Side-chain choices in a minibinder against a bacterial DUF1349 protein

A loop phenylalanine, with a methionine next to it, stood out in the largely polar site on the target, a bacterial DUF1349 domain-containing protein. A 93-residue minibinder lay across this site with its second and third helices. All structures and effects described here came from computational prediction, and real binding may differ.

Target sequence: MTQMQWYNEPSTWNEQAEVVYVNAEAKTDFWQKTHYNFMPDNGNFYYQEVKGNFTVEVKVIGQYQALYDQAGLMIRENEITWLKCGIEYVEGVQNVSAVVTRDYSDWSVVPLSKPQVALWLRVQRRSETVEVQYSLDGENYQMLRLAYLTHAETVQVGLMCASPQGEGFLVTFEGFKITQP

Starting binder: GEDSAFMKRMRKALAEHDKRVEKAAAAGDREKLKKIRASFAEDMFEFKEEVAASPEPESVYEDLRQEAKKLNRKIRKLGQEAFLASQAAEARQ

Here is the predicted structure of the unmutated complex.
Amino acid sequence: MTQMQWYNEPSTWNEQAEVVYVNAEAKTDFWQKTHYNFMPDNGNFYYQEVKGNFTVEVKVIGQYQALYDQAGLMIRENEITWLKCGIEYVEGVQNVSAVVTRDYSDWSVVPLSKPQVALWLRVQRRSETVEVQYSLDGENYQMLRLAYLTHAETVQVGLMCASPQGEGFLVTFEGFKITQP
Amino acid sequence: GEDSAFMKRMRKALAEHDKRVEKAAAAGDREKLKKIRASFAEDMFEFKEEVAASPEPESVYEDLRQEAKKLNRKIRKLGQEAFLASQAAEARQ
Repeated sequence: MTQMQWYNEPSTWNEQAEVVYVNAEAKTDFWQKTHYNFMPDNGNFYYQEVKGNFTVEVKVIGQYQALYDQAGLMIRENEITWLKCGIEYVEGVQNVSAVVTRDYSDWSVVPLSKPQVALWLRVQRRSETVEVQYSLDGENYQMLRLAYLTHAETVQVGLMCASPQGEGFLVTFEGFKITQP
Repeated sequence: GEDSAFMKRMRKALAEHDKRVEKAAAAGDREKLKKIRASFAEDMFEFKEEVAASPEPESVYEDLRQEAKKLNRKIRKLGQEAFLASQAAEARQ
């Protein structure tokens, strides 16, 4: 068992046989807006600290229901410096999403033409950069985003979900794995 | 200026959350800490909706926003400490 911990522990979750089941909590998010209303930092994040370069992978299966329901991976230095990526549900469409935050959040999406049962994610940290790739079949990966993130040697790496406008939803994370060169 | 009825209600709610989280943390009551965080999340959503619908300048809400942000960090920290303590206790069994 890896030494994982919760940034914000959800009311209902379970980990069995390297599968993590989470009921993503209602009215939660990670975001840093420039004009200020809110900078929510109450999303669910199950993580470990990782020093240096790494590759992190997971298969995510989400029962997305409401606008902005999201699940995937997060690489985080602090409240204003992080990457989140995965599926984000926008007006009835699953999108592959990446948000890179450096003081302000920068959001990109690729809408999917049909709902997916699962999404495979891979994020590689190489020095100050993060590269996000995804697969719809678990074999063929394509690049979504390459970004500068941070020079910090140690970052938090893990599973993320949030239901910003919803009542929560069930997420299953399979095969979460961190490897280092 | 003078707080609106909403702002007075929200300041009171934040103070209630603060008291409840201190008590739950002192008792090591991890389940209550999770319930407080969920209740706080509902209040923060209501606050966001109020600000978005308000004709007032955002500066009117800035002090309240900072109070909420500070309390959010406190709730998170106390919850995380309770989770880690729970894991340590389980490992000793």

Each step was made on the best design so far, called the current lead, and was judged against it.

The first step combined Lys48Phe/Arg73Lys. Binder Lys48, in helix 2, rested against that phenylalanine, target Phe38, while Arg73 in helix 3 formed a salt bridge with target Glu79. The pair was predicted to impair binding severely. No reliable complex emerged, and this step alone could not separate the two mutations.

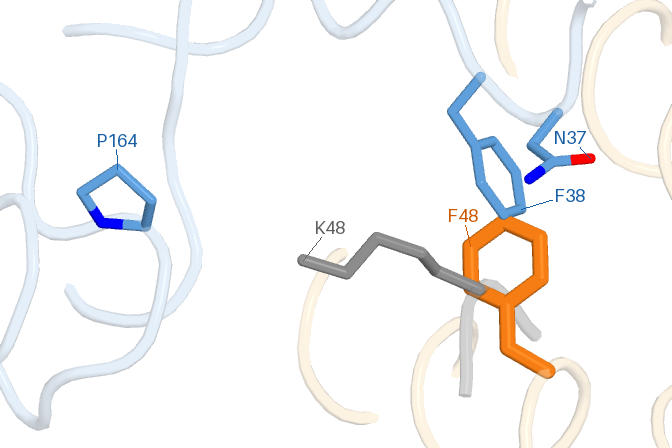
Lys48Phe laid onto the earlier pose near target Asn37, Phe38 and Pro164, with the old side chain gray, the new one orange and target residues blue. Throughout, dashed lines are the polar contacts of just the one model drawn; only those that persist from model to model count as bonds in the text.

Asn72Arg changed a helix 3 residue that only grazed target Asp41 and Asn42. The variant was far inferior by the score and could not be placed with confidence. An arginine near an aspartate looked complementary, but a nearby opposite charge was evidently not enough in this design.

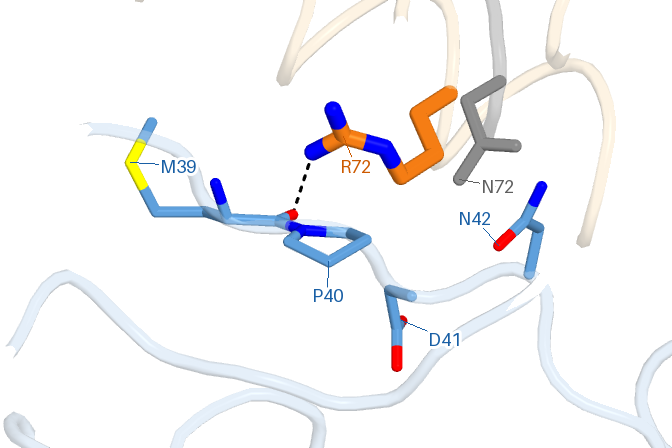
Asn72Arg with target Met39, Pro40, Asp41 and Asn42.

Phe47Leu/Arg76Gly shortened two binder side chains. Phe47 in helix 2 lay against target Phe38, and Arg76 in helix 3 both leaned on target Tyr7 and hydrogen-bonded to it. Predicted binding was essentially unchanged, and the current lead stayed. Leu47 made no consistent contact and Gly76 merely brushed target Asn8, suggesting that neither original contact was essential.

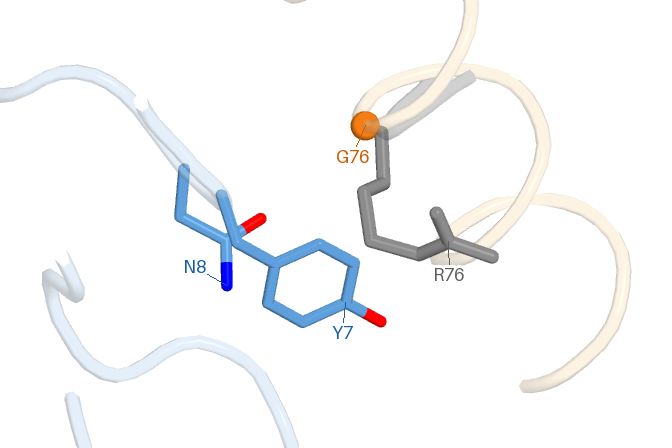
Arg76Gly beside target Tyr7 and Asn8.

Next came Glu58Asp/Arg76His, both in helix 3, where Glu58 hydrogen-bonded to target Asn37 and Arg76 engaged target Tyr7. These mutations were expected to reduce affinity sharply, and they left the binding arrangement uncertain. The shorter aspartate may have fallen short of its partner, or a histidine ring may have been harder to accommodate than glycine.

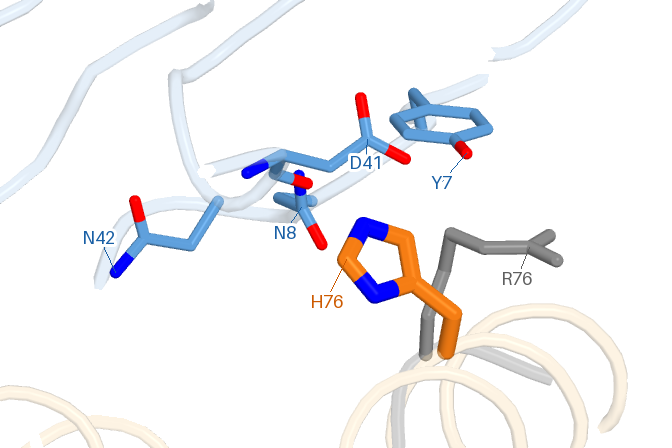
Arg76His laid onto the earlier pose, with target Tyr7, Asn8, Asp41 and Asn42.

Lys34Arg exchanged one positive residue for another in helix 2. The lysine lay along target Glu9 and Ser11, forming a salt bridge with the first and a hydrogen bond to the backbone of the second. By the score, arginine was greatly inferior. It kept the Glu9 interactions but lost those with Ser11, although binder Glu58 gained packing against target Asn37. The compact tip of lysine probably fitted here in a way that the broad guanidinium group could not.

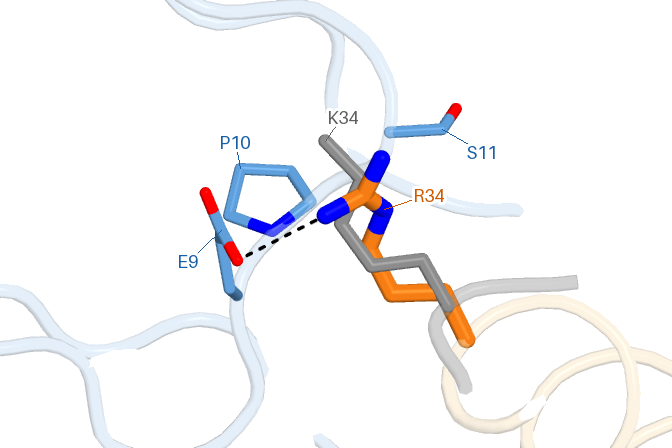
Lys34Arg with target Glu9, Pro10 and Ser11.

Phe45Met replaced a helix 2 ring that sat against target Lys27 and Gln165. This was predicted to impair binding badly, with no dependable placement of the binder. Methionine is also hydrophobic, but it may have lacked the flat, rigid surface on which those long target side chains rested.

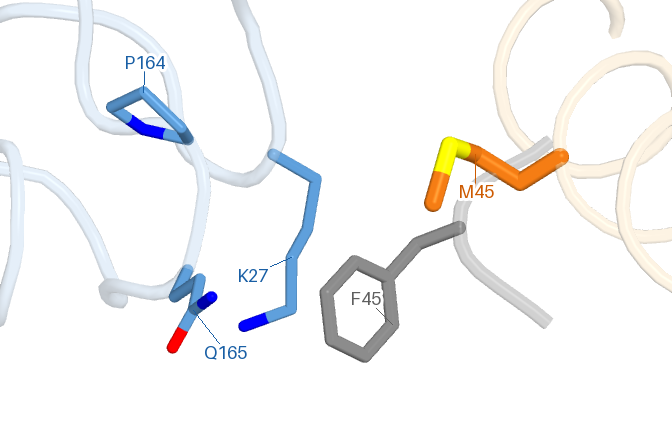
Phe45Met near target Lys27, Pro164 and Gln165.

Ala41Glu/Lys48Ile also altered helix 2. Ala41 lightly touched target Ala26, Lys27 and Asn42, and Lys48 met target Phe38. A large reduction in affinity was expected, and the complex was too uncertain to interpret. Glutamate might have crowded the target loops, or branched isoleucine might have lacked the reach of lysine.

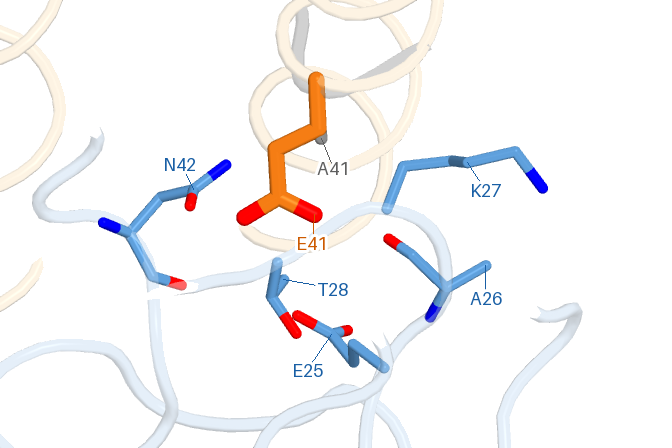
Ala41Glu laid onto the earlier pose, among target Glu25, Ala26, Lys27, Thr28 and Asn42.

Arg76Leu/Gln80Met put hydrophobic residues at two helix 3 positions. Arg76 had hydrogen-bonded to target Tyr7, and Gln80 to target Gln5 and Tyr47. The result was far inferior by the score and gave no trustworthy bound structure. Since Arg76 had earlier seemed dispensable, losing the Gln80 hydrogen bonds was a plausible cause, though it was not tested alone.

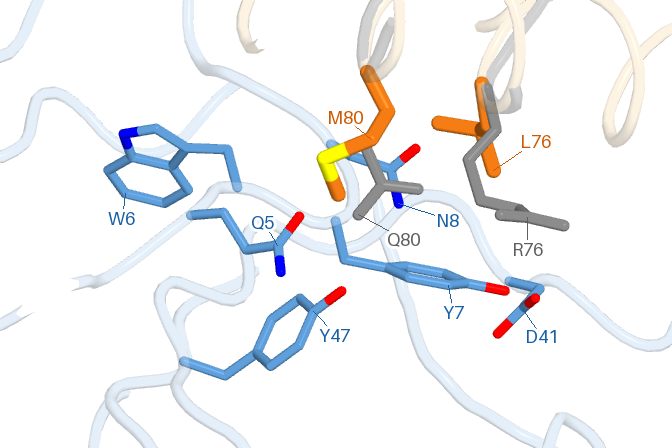
Arg76Leu/Gln80Met laid onto the earlier pose, with target residues including Gln5, Tyr7 and Tyr47.

In Lys69Gly/Arg76Glu, the binder gave up a helix 3 lysine that skimmed target Met39 and Glu79, along with the arginine on target Tyr7. Binding was predicted to be heavily impaired, and no clear docking remained. Glycine can destabilize a helix, and removing two positive charges while adding a negative one may have suited this acidic target poorly.

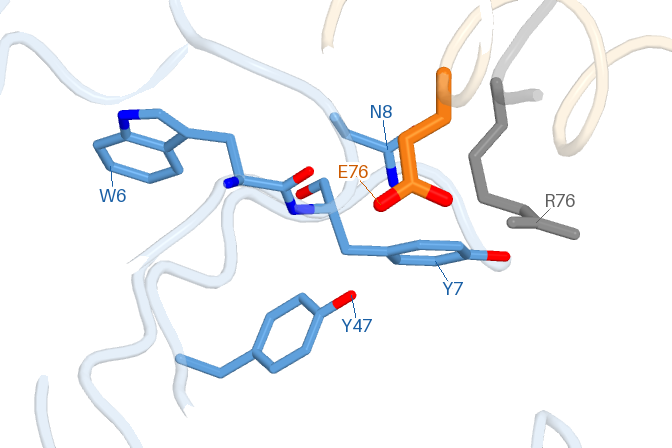
Arg76Glu with target Trp6, Tyr7, Asn8 and Tyr47.

Arg65Tyr changed a helix 3 residue that rested on target Asn37 and hydrogen-bonded to its backbone. The mutation was expected to enhance affinity, and the variant became the current lead. Tyr65 packed against target Phe38 and Met39 and hydrogen-bonded to the Met39 backbone. Tyrosine probably suited this loop because its ring could cover the hydrophobic pair while its hydroxyl supplied a polar anchor.

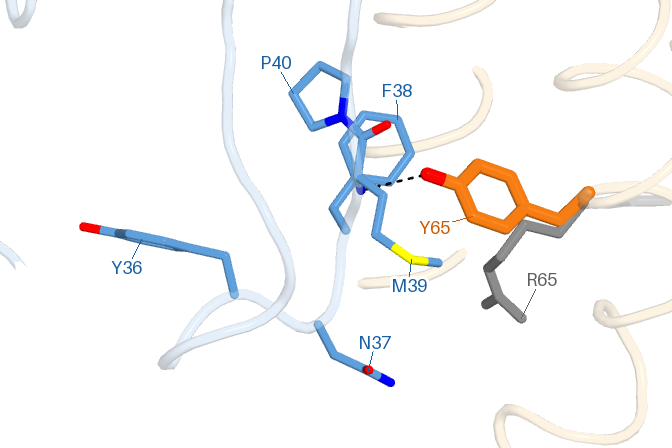
Arg65Tyr beside the target stretch from Tyr36 to Pro40.

With Tyr65 carried forward, the next step was Arg37Lys/Gln80Trp. Binder Arg37, in helix 2, lay against target Asn8 and bonded to the Glu9 backbone, while Gln80 bonded to target Gln5 and Tyr47. The pair was predicted to impair binding greatly, leaving no convincing complex. Lysine offers less reach than arginine, and tryptophan is much bulkier than glutamine, so either could have disrupted these hydrogen bonds.

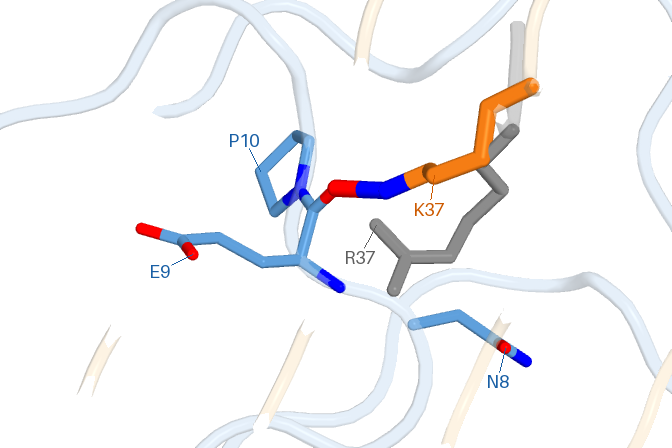
Arg37Lys with target Asn8, Glu9 and Pro10.

Phe83Trp enlarged a helix 3 ring nestled among target Gln5, Trp6, Glu9 and Trp13. It was inferior to the current lead by the score. Trp83 kept the other partners but lost Trp13, and binder Lys34 lost its hydrogen bond to the target Ser11 backbone. The larger ring seemed to sit differently and disturb a neighboring contact.

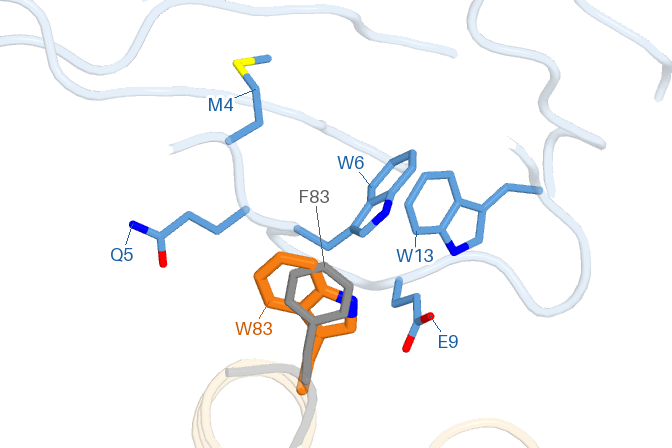
Phe83Trp among target Met4, Gln5, Trp6, Glu9 and Trp13.

Arg30Lys shortened a helix 2 residue that formed a salt bridge with target Glu9. Affinity was expected to be much reduced, and the binder had no well-defined position on the target. Because the charge was unchanged, the length of arginine or its forked hydrogen-bonding group was probably what mattered.

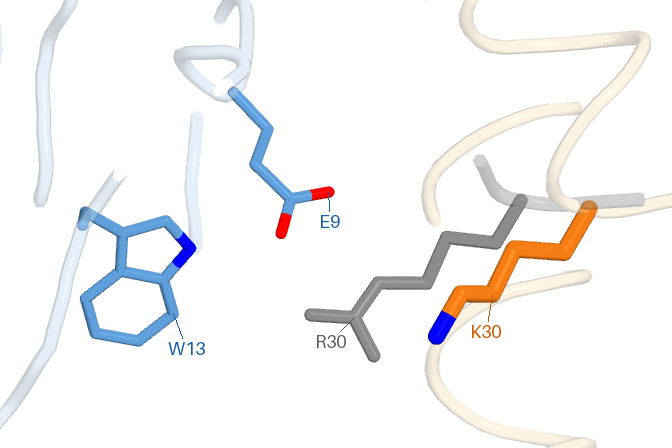
Arg30Lys near target Glu9 and Trp13.

Ala41Asn/Asn72Arg changed one position in each contacting helix. Ala41 made only glancing contact with target Ala26, Lys27, Thr28 and Asn42, as did Asn72 with target Asp41 and Asn42. Together the mutations were predicted to improve binding, and both joined Tyr65 in the current lead. Binder Asn41 packed against target Asn42 and hydrogen-bonded to it, while Arg72 bonded to the target Met39 backbone and formed a salt bridge with target Glu79. Asn72Arg alone had fared very poorly in the starting design, so its effect apparently depended on Asn41, Tyr65 or both. Neither new mutation could be credited separately.

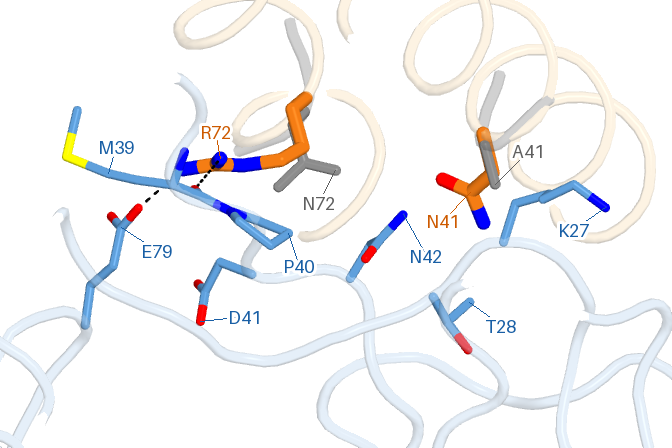
Ala41Asn/Asn72Arg with target residues including Met39, Asn42 and Glu79.

Arg73Lys was then tried alone, at the helix 3 position that paired with target Glu79. It was about level by the score and was not adopted. Lysine preserved the salt bridge, although binder Glu58 and Tyr65 no longer packed against target Asn37 and Met39, respectively. Either positive residue seemed adequate, which pointed to Lys48Phe as the likelier problem in the first step, allowing for the different background.

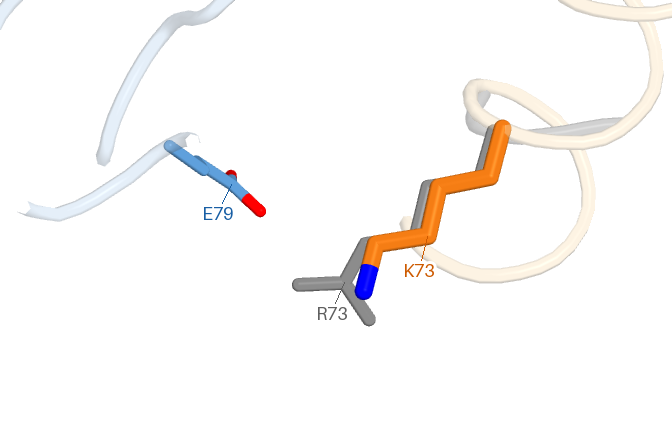
Arg73Lys beside target Glu79.

Asn41Gln/Phe45Trp enlarged two helix 2 residues, the asparagine bonded to target Asn42 and the ring lying against target Lys27 and Gln165. This combination was expected to reduce affinity substantially. Gln41 lost the hydrogen bond and only brushed the target, and Trp45 retained Lys27 alone. Binder Glu58 and Tyr65 again lost their packing on target Asn37 and Met39. Binder Glu42 was no longer close to the like-charged target Glu167, but any relief was apparently outweighed by the poorer fit of one or both larger side chains.

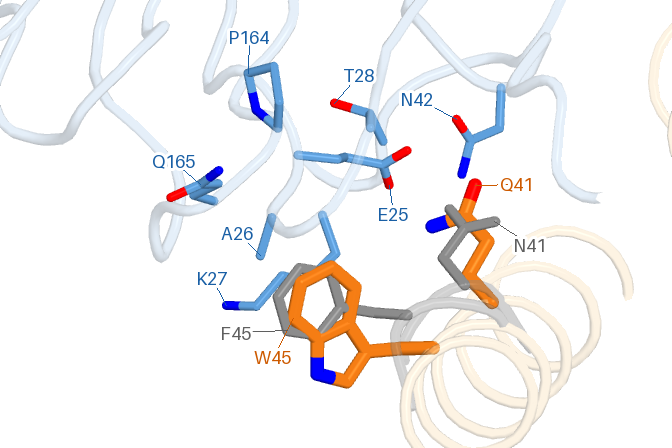
Asn41Gln/Phe45Trp with target residues including Lys27, Asn42 and Gln165.

The best design overall carried Ala41Asn/Arg65Tyr/Asn72Arg. It was far superior to the starting binder by the score, and its interface was predicted with confidence.

Final binder: GEDSAFMKRMRKALAEHDKRVEKAAAAGDREKLKKIRASFNEDMFEFKEEVAASPEPESVYEDLYQEAKKLRRKIRKLGQEAFLASQAAEARQ

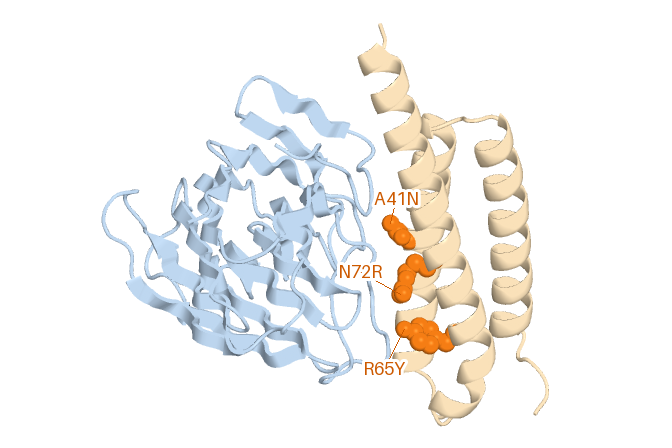
The whole final complex, with the target pale blue, the binder pale orange and the side chains that differ from the start as orange spheres.

The predictions favored a binder that closely surrounded target Glu9, using arginine at position 30, lysine at 34 and phenylalanine at 83. Binder Arg37 and Gln80 added hydrogen bonds nearby, though they were changed only in pairs. At target Phe38 and Met39, the preferred partner was tyrosine at binder position 65, supported by Lys48. Phenylalanine at 45 suited target Lys27 and Gln165. Asparagine at 41 and arginine at 72 were favored together in the presence of Tyr65, reaching target Asn42, Met39 and Glu79, while position 73 accepted either arginine or lysine.

The predictions disfavored swapping lysine and arginine at binder positions 30 and 34, enlarging the ring at 83, and replacing the ring at 45 with methionine. Paired changes that put hydrophobic residues at 48 or 80 also fared poorly. Binder Phe47 and Arg76 could be trimmed together with little predicted effect, but across most of this site the modelled interface called for side chains that matched in length and shape as well as in charge.